# Design review: a minibinder against a Streptomyces brevispora tetratricopeptide repeat protein

The target is a tetratricopeptide repeat protein from Streptomyces brevispora, and the sequence used here may be a single domain of it.

Target sequence: MRPQDEGTADVPRARALLERHRGRSLRGLGRFEESRDRLGAALRYFRANGDTYNTARTLTDLAETWLDASDTAAARPLIEAAITTLSGQGAEYHVAHLRGMRERCLAEERGTG

The site is mostly helical and rich in arginine, and the binder is an 81-residue minibinder.

Starting binder sequence: MKKILKYKAPKNNSYVYVYPVDDDHVVLYSEKFGIEIEVHVDDLLQLLIDLFKKMSEKGYSLSEVFDLYDEFEDAIFAYKQ

Modelled complex:
Amino acid sequence: MRPQDEGTADVPRARALLERHRGRSLRGLGRFEESRDRLGAALRYFRANGDTYNTARTLTDLAETWLDASDTAAARPLIEAAITTLSGQGAEYHVAHLRGMRERCLAEERGTG
Amino acid sequence: MKKILKYKAPKNNSYVYVYPVDDDHVVLYSEKFGIEIEVHVDDLLQLLIDLFKKMSEKGYSLSEVFDLYDEFEDAIFAYKQ
Repeated sequence: MRPQDEGTADVPRARALLERHRGRSLRGLGRFEESRDRLGAALRYFRANGDTYNTARTLTDLAETWLDASDTAAARPLIEAAITTLSGQGAEYHVAHLRGMRERCLAEERGTG
Repeated sequence: MKKILKYKAPKNNSYVYVYPVDDDHVVLYSEKFGIEIEVHVDDLLQLLIDLFKKMSEKGYSLSEVFDLYDEFEDAIFAYKQ
């Protein structure tokens, strides 16, 4: 018990998770550039540490931020990368969400001309 | 009528259960963390707040709070399908 409580290697990971959730909140507030900055910090950490699942989760949040800003061209490659990664990890429900986002990209592109 | 959902958490090889309460509420239960919590399916901010309080009292780390929140959020998304 005590060795686990005294292990502090968790702090950088907890910060990266916090940054991802901050990014999600900023997106909900319409503060898209700030959202992307926070998500970028989380993405750099998860990539550097080989955390493919949280990398893909962060790509999903980043793609949603681009979609909410009406930039389907920026969102689409992120959606595809996240689908590829999460499909290999059995995250079927999250992949279904990403497919819905891809459909939103297609629908918006038809309306944007 | 919605049924109980047994959701396999992809990252940690454990199960989360979603028990329907009414149209808008469920009870979430994690086998790995031993955490049970009732939540409105659309109030994810309150879920995070309540998890932080409950899990901190049990000595879980901040990373573990976010890990379980992500699992519960995914389970809610699956439940809503």

On the target, Ala14, Leu17 and Leu18 form a nonpolar patch, accompanied by Asp10, Arg13, Arg20, His21 and Arg24. Other helices supply Tyr53, Asn54, Arg57, Gln89, Tyr93 and His94, while Asp51 and Ala91 lie in loops. The starting binder meets this surface mainly through its second helix, helped by Tyr7 in its first strand and by Pro10 and Lys11 in a loop.

All structures and binding outcomes here are computed predictions, not measurements. Each candidate is made from, and compared with, the best design so far, called the parent sequence.

## Candidate 1: A78V

Our model suggests that A78V hinders recognition of the target. In the parent sequence, Ala78 on the binder's second helix rests against the target's Tyr93. Valine adds bulk close to the backbone, but the candidate has no reliable placement on the target, so its contacts cannot explain the result. The starting design stays in place.

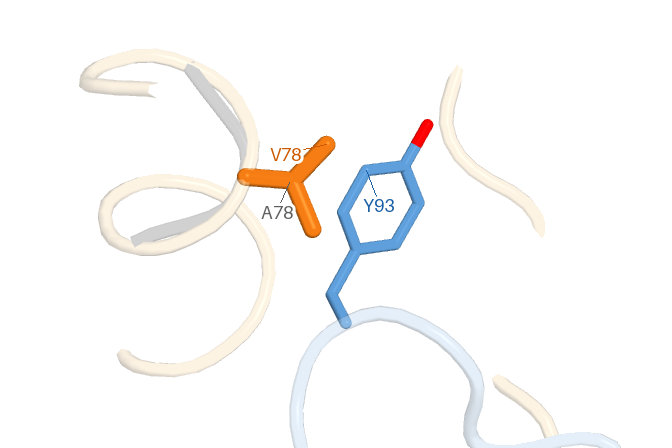
A78V near target Tyr93, with the candidate overlaid on the earlier design's pose, the old side chain in gray, the new one in orange and the target's residues in blue. Each close-up shows one of several predicted models, with close polar atoms joined by dashes; the text goes by what most predictions agree on, which may be fewer bonds.

## Candidate 2: P10I and D70N

Consider P10I together with D70N: the pair is predicted to hurt binding. The binder's Pro10 lies against target Tyr53 and Ala91. Its Asp70, on the second helix, forms salt bridges with target Arg20 and Arg57 and a hydrogen bond with His21.

Isoleucine removes proline's constraint on the loop, and asparagine removes a charge that suits the arginines. Either could matter, but the substitutions come together and the resulting complex is too uncertain to interpret. Neither is kept.

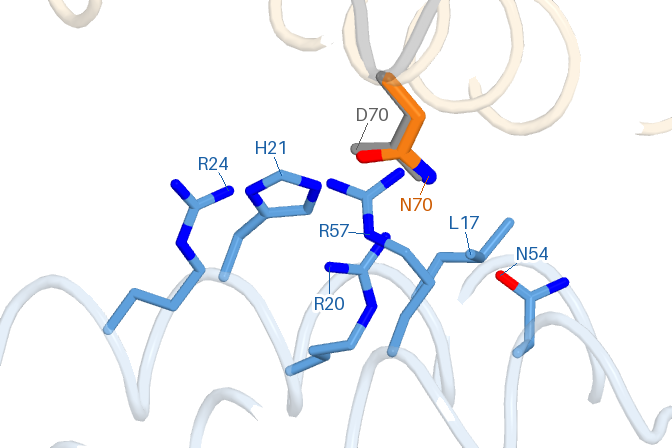
D70N overlaid on the earlier design's pose, with target Leu17, Arg20, His21, Arg24, Asn54 and Arg57.

## Candidate 3: E73A and D74E

Modelling E73A with D74E suggests poorer binding to the target. On the binder's second helix, Glu73 pairs with target Arg24 and Arg57, while Asp74 pairs with Arg57 and hydrogen-bonds to target Tyr53.

Alanine deletes one carboxylate and glutamate extends the other by a carbon, which may spoil the match to the arginines. With no dependable bound arrangement, neither substitution can be singled out, and both are dropped.

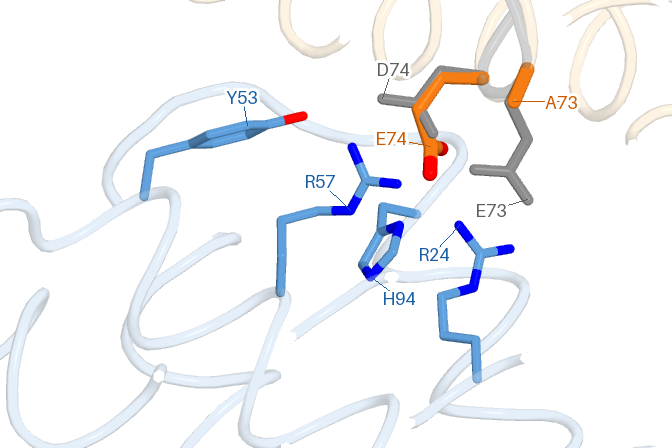
E73A and D74E overlaid on the earlier design's pose, with target Arg24, Tyr53, Arg57 and His94.

## Candidate 4: K11Q

The model says K11Q greatly strengthens the interface. Lys11, in the binder's loop, forms a salt bridge with target Asp51 and leans on Tyr53, but it also brings a positive charge close to target Arg13. Neutral glutamine keeps the Tyr53 contact and gives up both charge interactions, so relief from repulsion plausibly outweighs the lost bridge.

Elsewhere, binder Ser61 and the Leu62 backbone gain contacts with target Asp10, and binder Ser63 settles against Arg13. Binder Asp70 stops nestling against target Arg57, Glu73 loses its bridge to that arginine, and binder Asp74 loses its hydrogen bond to Tyr53. K11Q enters the parent sequence.

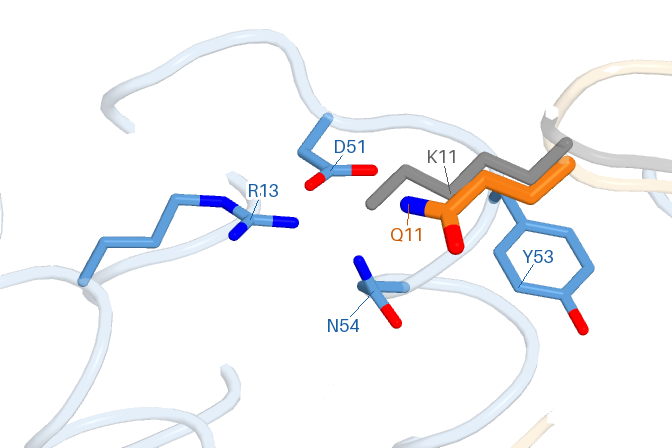
K11Q with target Arg13, Asp51, Tyr53 and Asn54.

## Candidate 5: P10H and E73I

In short, P10H with E73I pushes predicted binding downward. The binder's His10 hydrogen-bonds to the backbone of target Gln89, replacing proline's fit against Tyr53 and Ala91. Binder Ile73 only grazes target His21 and cannot make glutamate's salt bridge to target Arg24, which pairs with binder Asp70 instead.

The new polar contacts apparently fail to repay the losses, though the cost cannot be divided between the substitutions. The parent sequence is unchanged.

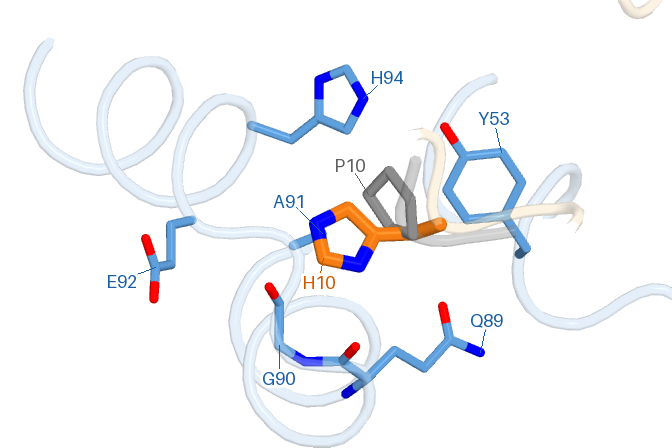
P10H with target Tyr53, Gln89, Gly90, Ala91, Glu92 and His94.

## Candidate 6: P10L

Our model suggests that P10L severely hinders recognition of the target. Leucine touches target Tyr53 and Ala91 just as proline does, so the local contacts do not explain the drop.

Farther away, binder Asp70 and Glu73 gain salt bridges to target Arg57, while binder Ser61 and Leu62 lose their hold on target Asp10. Proline's compact, rigid ring may help seat the whole binder in a way that leucine cannot. Pro10 stays.

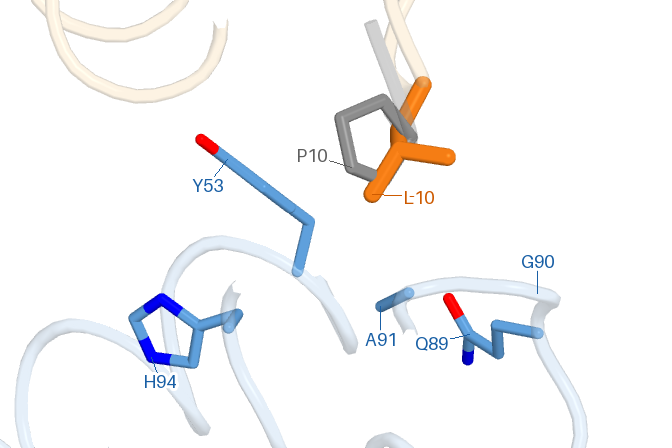
P10L with target Tyr53, Gln89, Gly90, Ala91 and His94.

## Candidate 7: S63Y

Turning to S63Y, the prediction is that it hurts binding badly. Ser63, near the start of the binder's second helix, hydrogen-bonds to target Asp10 and to the backbone of target Ala14. Tyrosine instead hydrogen-bonds to target Arg13 and spreads across Arg13, Ala14 and Leu17.

The binder shifts, and its Ser61 and Leu62 also let go of Asp10. New contacts from binder Gln11 to Arg13 and from binder Asp70 to target Arg57 do not compensate. The ring is probably too large for this close polar junction, and serine is retained.

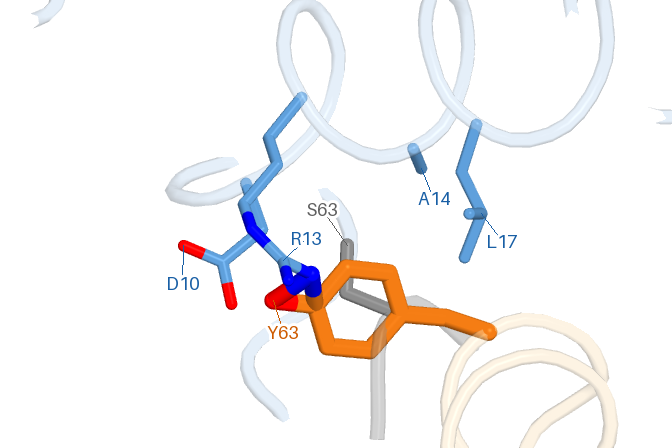
S63Y with target Asp10, Arg13, Ala14 and Leu17.

## Candidate 8: F66L and F77N

Modelling F66L with F77N suggests better binding to the target. Both lie on the binder's second helix. Phe66 covers target Leu17, Leu18 and His21, whereas Leu66 covers Ala14, Leu17 and Leu18, a wholly aliphatic surface that may suit it well. Binder Phe77 has no persistent partner on the target, but Asn77 lies against target Tyr93.

Either change could supply the gain, since neither is tested alone. Both join K11Q in the parent sequence.

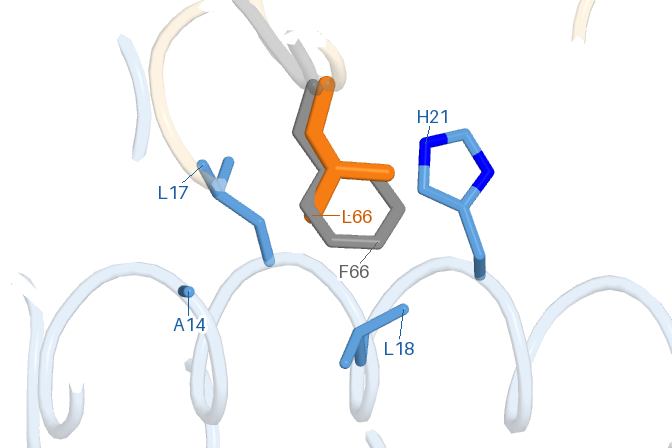
F66L with target Ala14, Leu17, Leu18 and His21.

## Candidate 9: K32Y

The model says K32Y leaves the interface about as strong as before. Neither lysine nor tyrosine makes a lasting contact with the target from this binder loop, which probably explains why so different a side chain matters so little. The substitution is not carried forward.

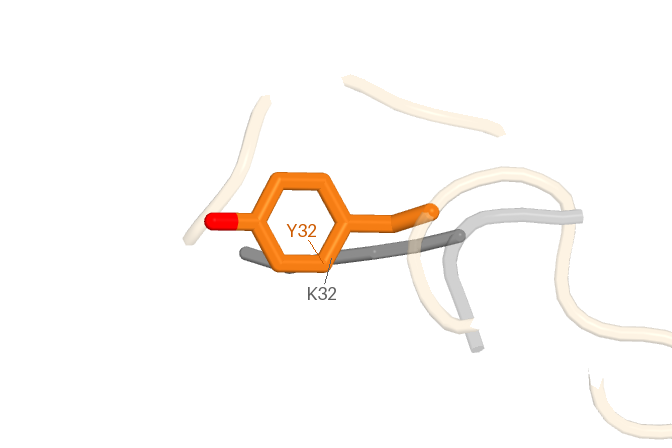
K32Y, with no target residue near enough to be drawn.

## Candidate 10: D74Y

D74Y pushes predicted binding sharply downward. In the parent sequence, Asp74 on the second helix forms a salt bridge with target Arg57 and both touches and hydrogen-bonds to target His94. Tyrosine lies against target Tyr93 and His94 and hydrogen-bonds to their backbone, while binder Gln11 gains a hydrogen bond to target Asn54.

The bridge to Arg57 is gone, however, which suggests that charge pairing is worth more here than added aromatic surface. Asp74 stays.

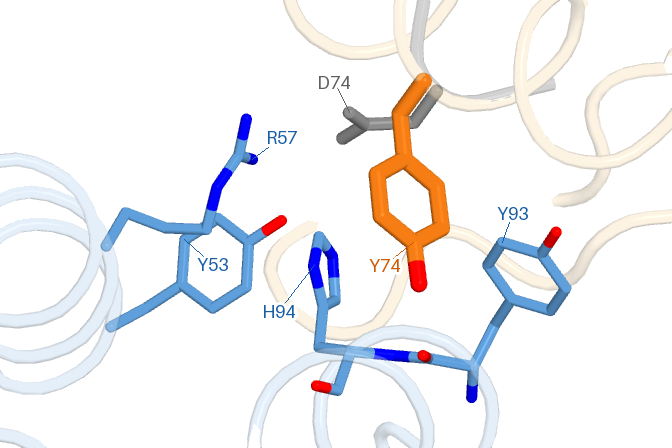
D74Y with target Tyr53, Arg57, Tyr93 and His94.

## Candidate 11: S61T

Our model suggests that S61T has little effect on recognition of the target. Ser61, in the loop leading into the binder's second helix, touches and hydrogen-bonds to target Asp10. Threonine keeps the hydroxyl and does the same.

Nearby, binder Ser63 gains a hydrogen bond to the backbone of target Ala14, but loses its packing there and its hydrogen bond to target Arg13. The exchange appears even, and the parent sequence keeps serine.

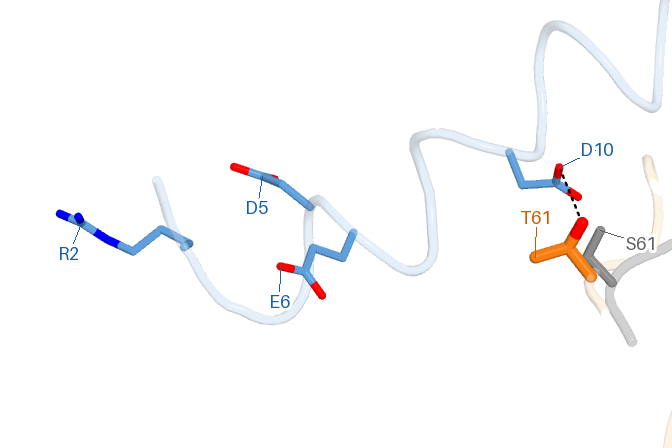
S61T with target Arg2, Asp5, Glu6 and Asp10.

## Candidate 12: S61R

As for S61R, it leaves predicted binding about the same. The binder's Arg61 still rests against target Asp10, but lacks serine's hydrogen bond and forms no salt bridge in its place. That hydrogen bond therefore seems dispensable, at least while the side chain stays in contact. Arginine is not adopted.

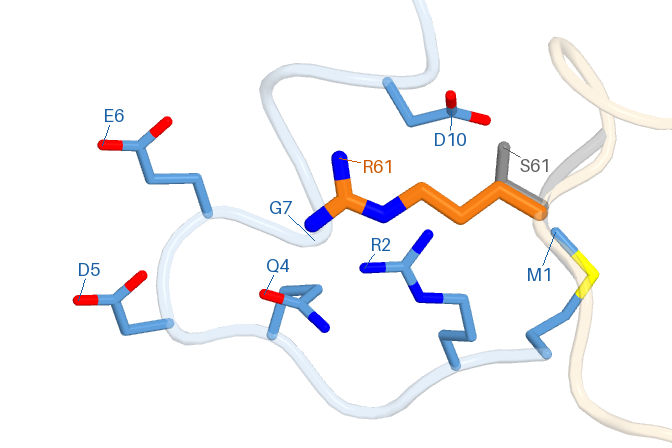
S61R with target Met1, Arg2, Gln4, Asp5, Glu6, Gly7 and Asp10.

## Candidate 13: Q11G

Modelling Q11G suggests poorer binding to the target. The binder's Gln11 leans on target Tyr53, which glycine scarcely reaches, and glycine may also loosen the loop. Read alongside K11Q, this implies that avoiding positive charge is only part of the requirement, and that a side chain able to meet Tyr53 also matters. Gln11 stays.

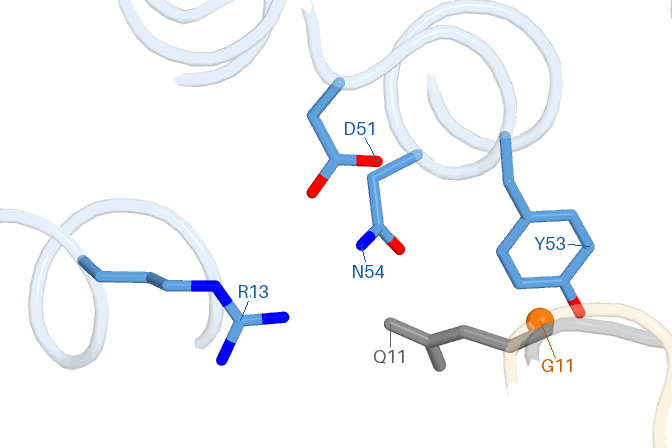
Q11G with target Arg13, Asp51, Tyr53 and Asn54.

## Candidate 14: A78V

The model says A78V, now made alongside K11Q, F66L and F77N, strengthens the interface. Like alanine, the binder's Val78 sits against target Tyr93. Binder Asp74 loses its packing against target His94 but keeps the hydrogen bond.

Valine may cover the tyrosine ring more fully, yet the same substitution fares worse in the starting design. The intervening substitutions presumably change how this end of the helix meets the target, although the contacts do not establish which is responsible. A78V enters the parent sequence.

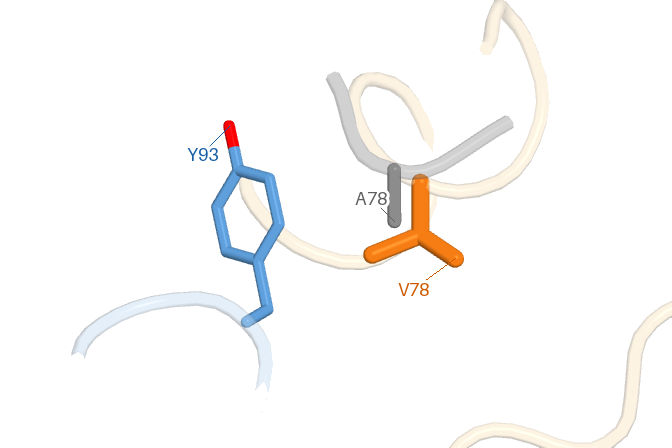
A78V with target Tyr93.

## Candidate 15: S61T

With Val78 in place, S61T moves predicted binding essentially nowhere. Threonine again preserves the contact and hydrogen bond with target Asp10. Binder Ser63 repeats its exchange, gaining a hydrogen bond to the backbone of target Ala14 while losing its packing there and its bond to target Arg13. Ser61 is retained.

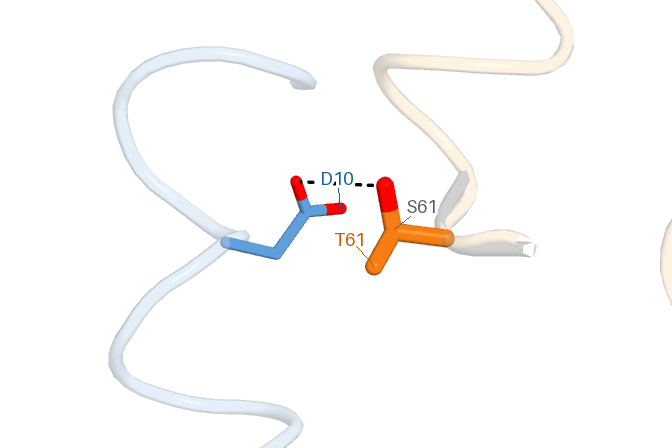
S61T with target Asp10.

## Candidate 16: D70L

Our model suggests that D70L hinders recognition of the target. The binder's Asp70 forms a salt bridge with target Arg20 and a hydrogen bond with His21, whereas leucine merely brushes target Leu17, Arg20, His21 and Arg24.

Elsewhere, binder Asn77 and Gln81 part from target Tyr93, and binder Asp74 trades its hydrogen bond to target His94 for simple contact. Binder Tyr7 and Gln11 gain hydrogen bonds to target His94 and Asn54, respectively. The likeliest cost is a nonpolar group facing basic residues that favor an acid. Asp70 stays.

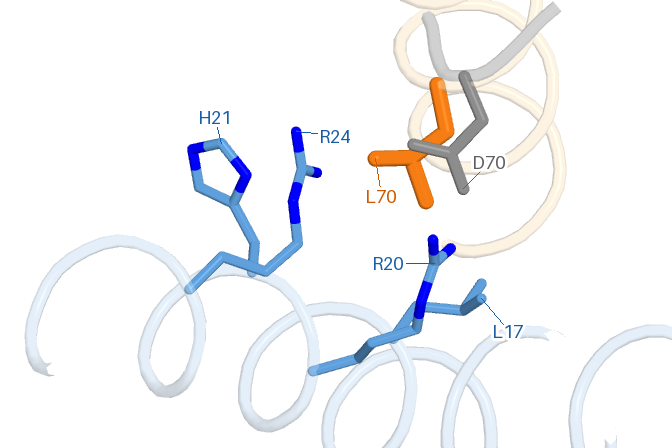
D70L with target Leu17, Arg20, His21 and Arg24.

## The design with K11Q, F66L, F77N and A78V

The best design overall is candidate 14. It is predicted to bind far better than the starting design, and its interface is modelled with confidence.

Final binder sequence: MKKILKYKAPQNNSYVYVYPVDDDHVVLYSEKFGIEIEVHVDDLLQLLIDLFKKMSEKGYSLSEVLDLYDEFEDAINVYKQ

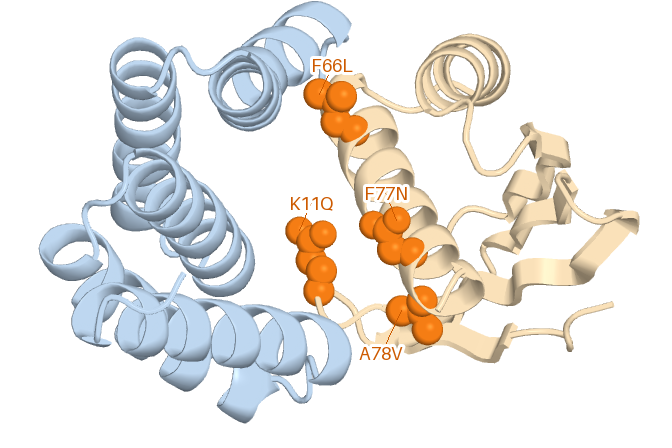
The whole final complex, with the target in pale blue, the binder in pale orange and the side chains changed by K11Q, F66L, F77N and A78V as orange spheres.

## What this target wants from a binder

The predictions favor a helix that presents acids to the target's arginines. Binder Asp67, Asp70, Glu73 and Asp74 pair with target Arg13, Arg20, Arg24 and Arg57, respectively. The evidence is clearest for Asp70 and Asp74, since Glu73 changes only in pairs and Asp67 is untested.

Around these charges, the favored design places Leu62 and Leu66 on the target's nonpolar patch, Tyr69 against target His21, and Asn77, Val78 and Gln81 against target Tyr93. Leu66 and Asn77 are supported only as a pair, and the benefit of Val78 depends on the surrounding sequence.

The predictions also favor a small, polar Ser63 beside target Asp10, proline at binder position 10, and a neutral side chain at position 11 that reaches target Tyr53. Binder positions 32 and 61 tolerate the substitutions tried. The changes to avoid, on these predictions, are uncharged replacements for Asp70 or Asp74, a bulky ring at position 63, loss of Pro10, and lysine or glycine at position 11.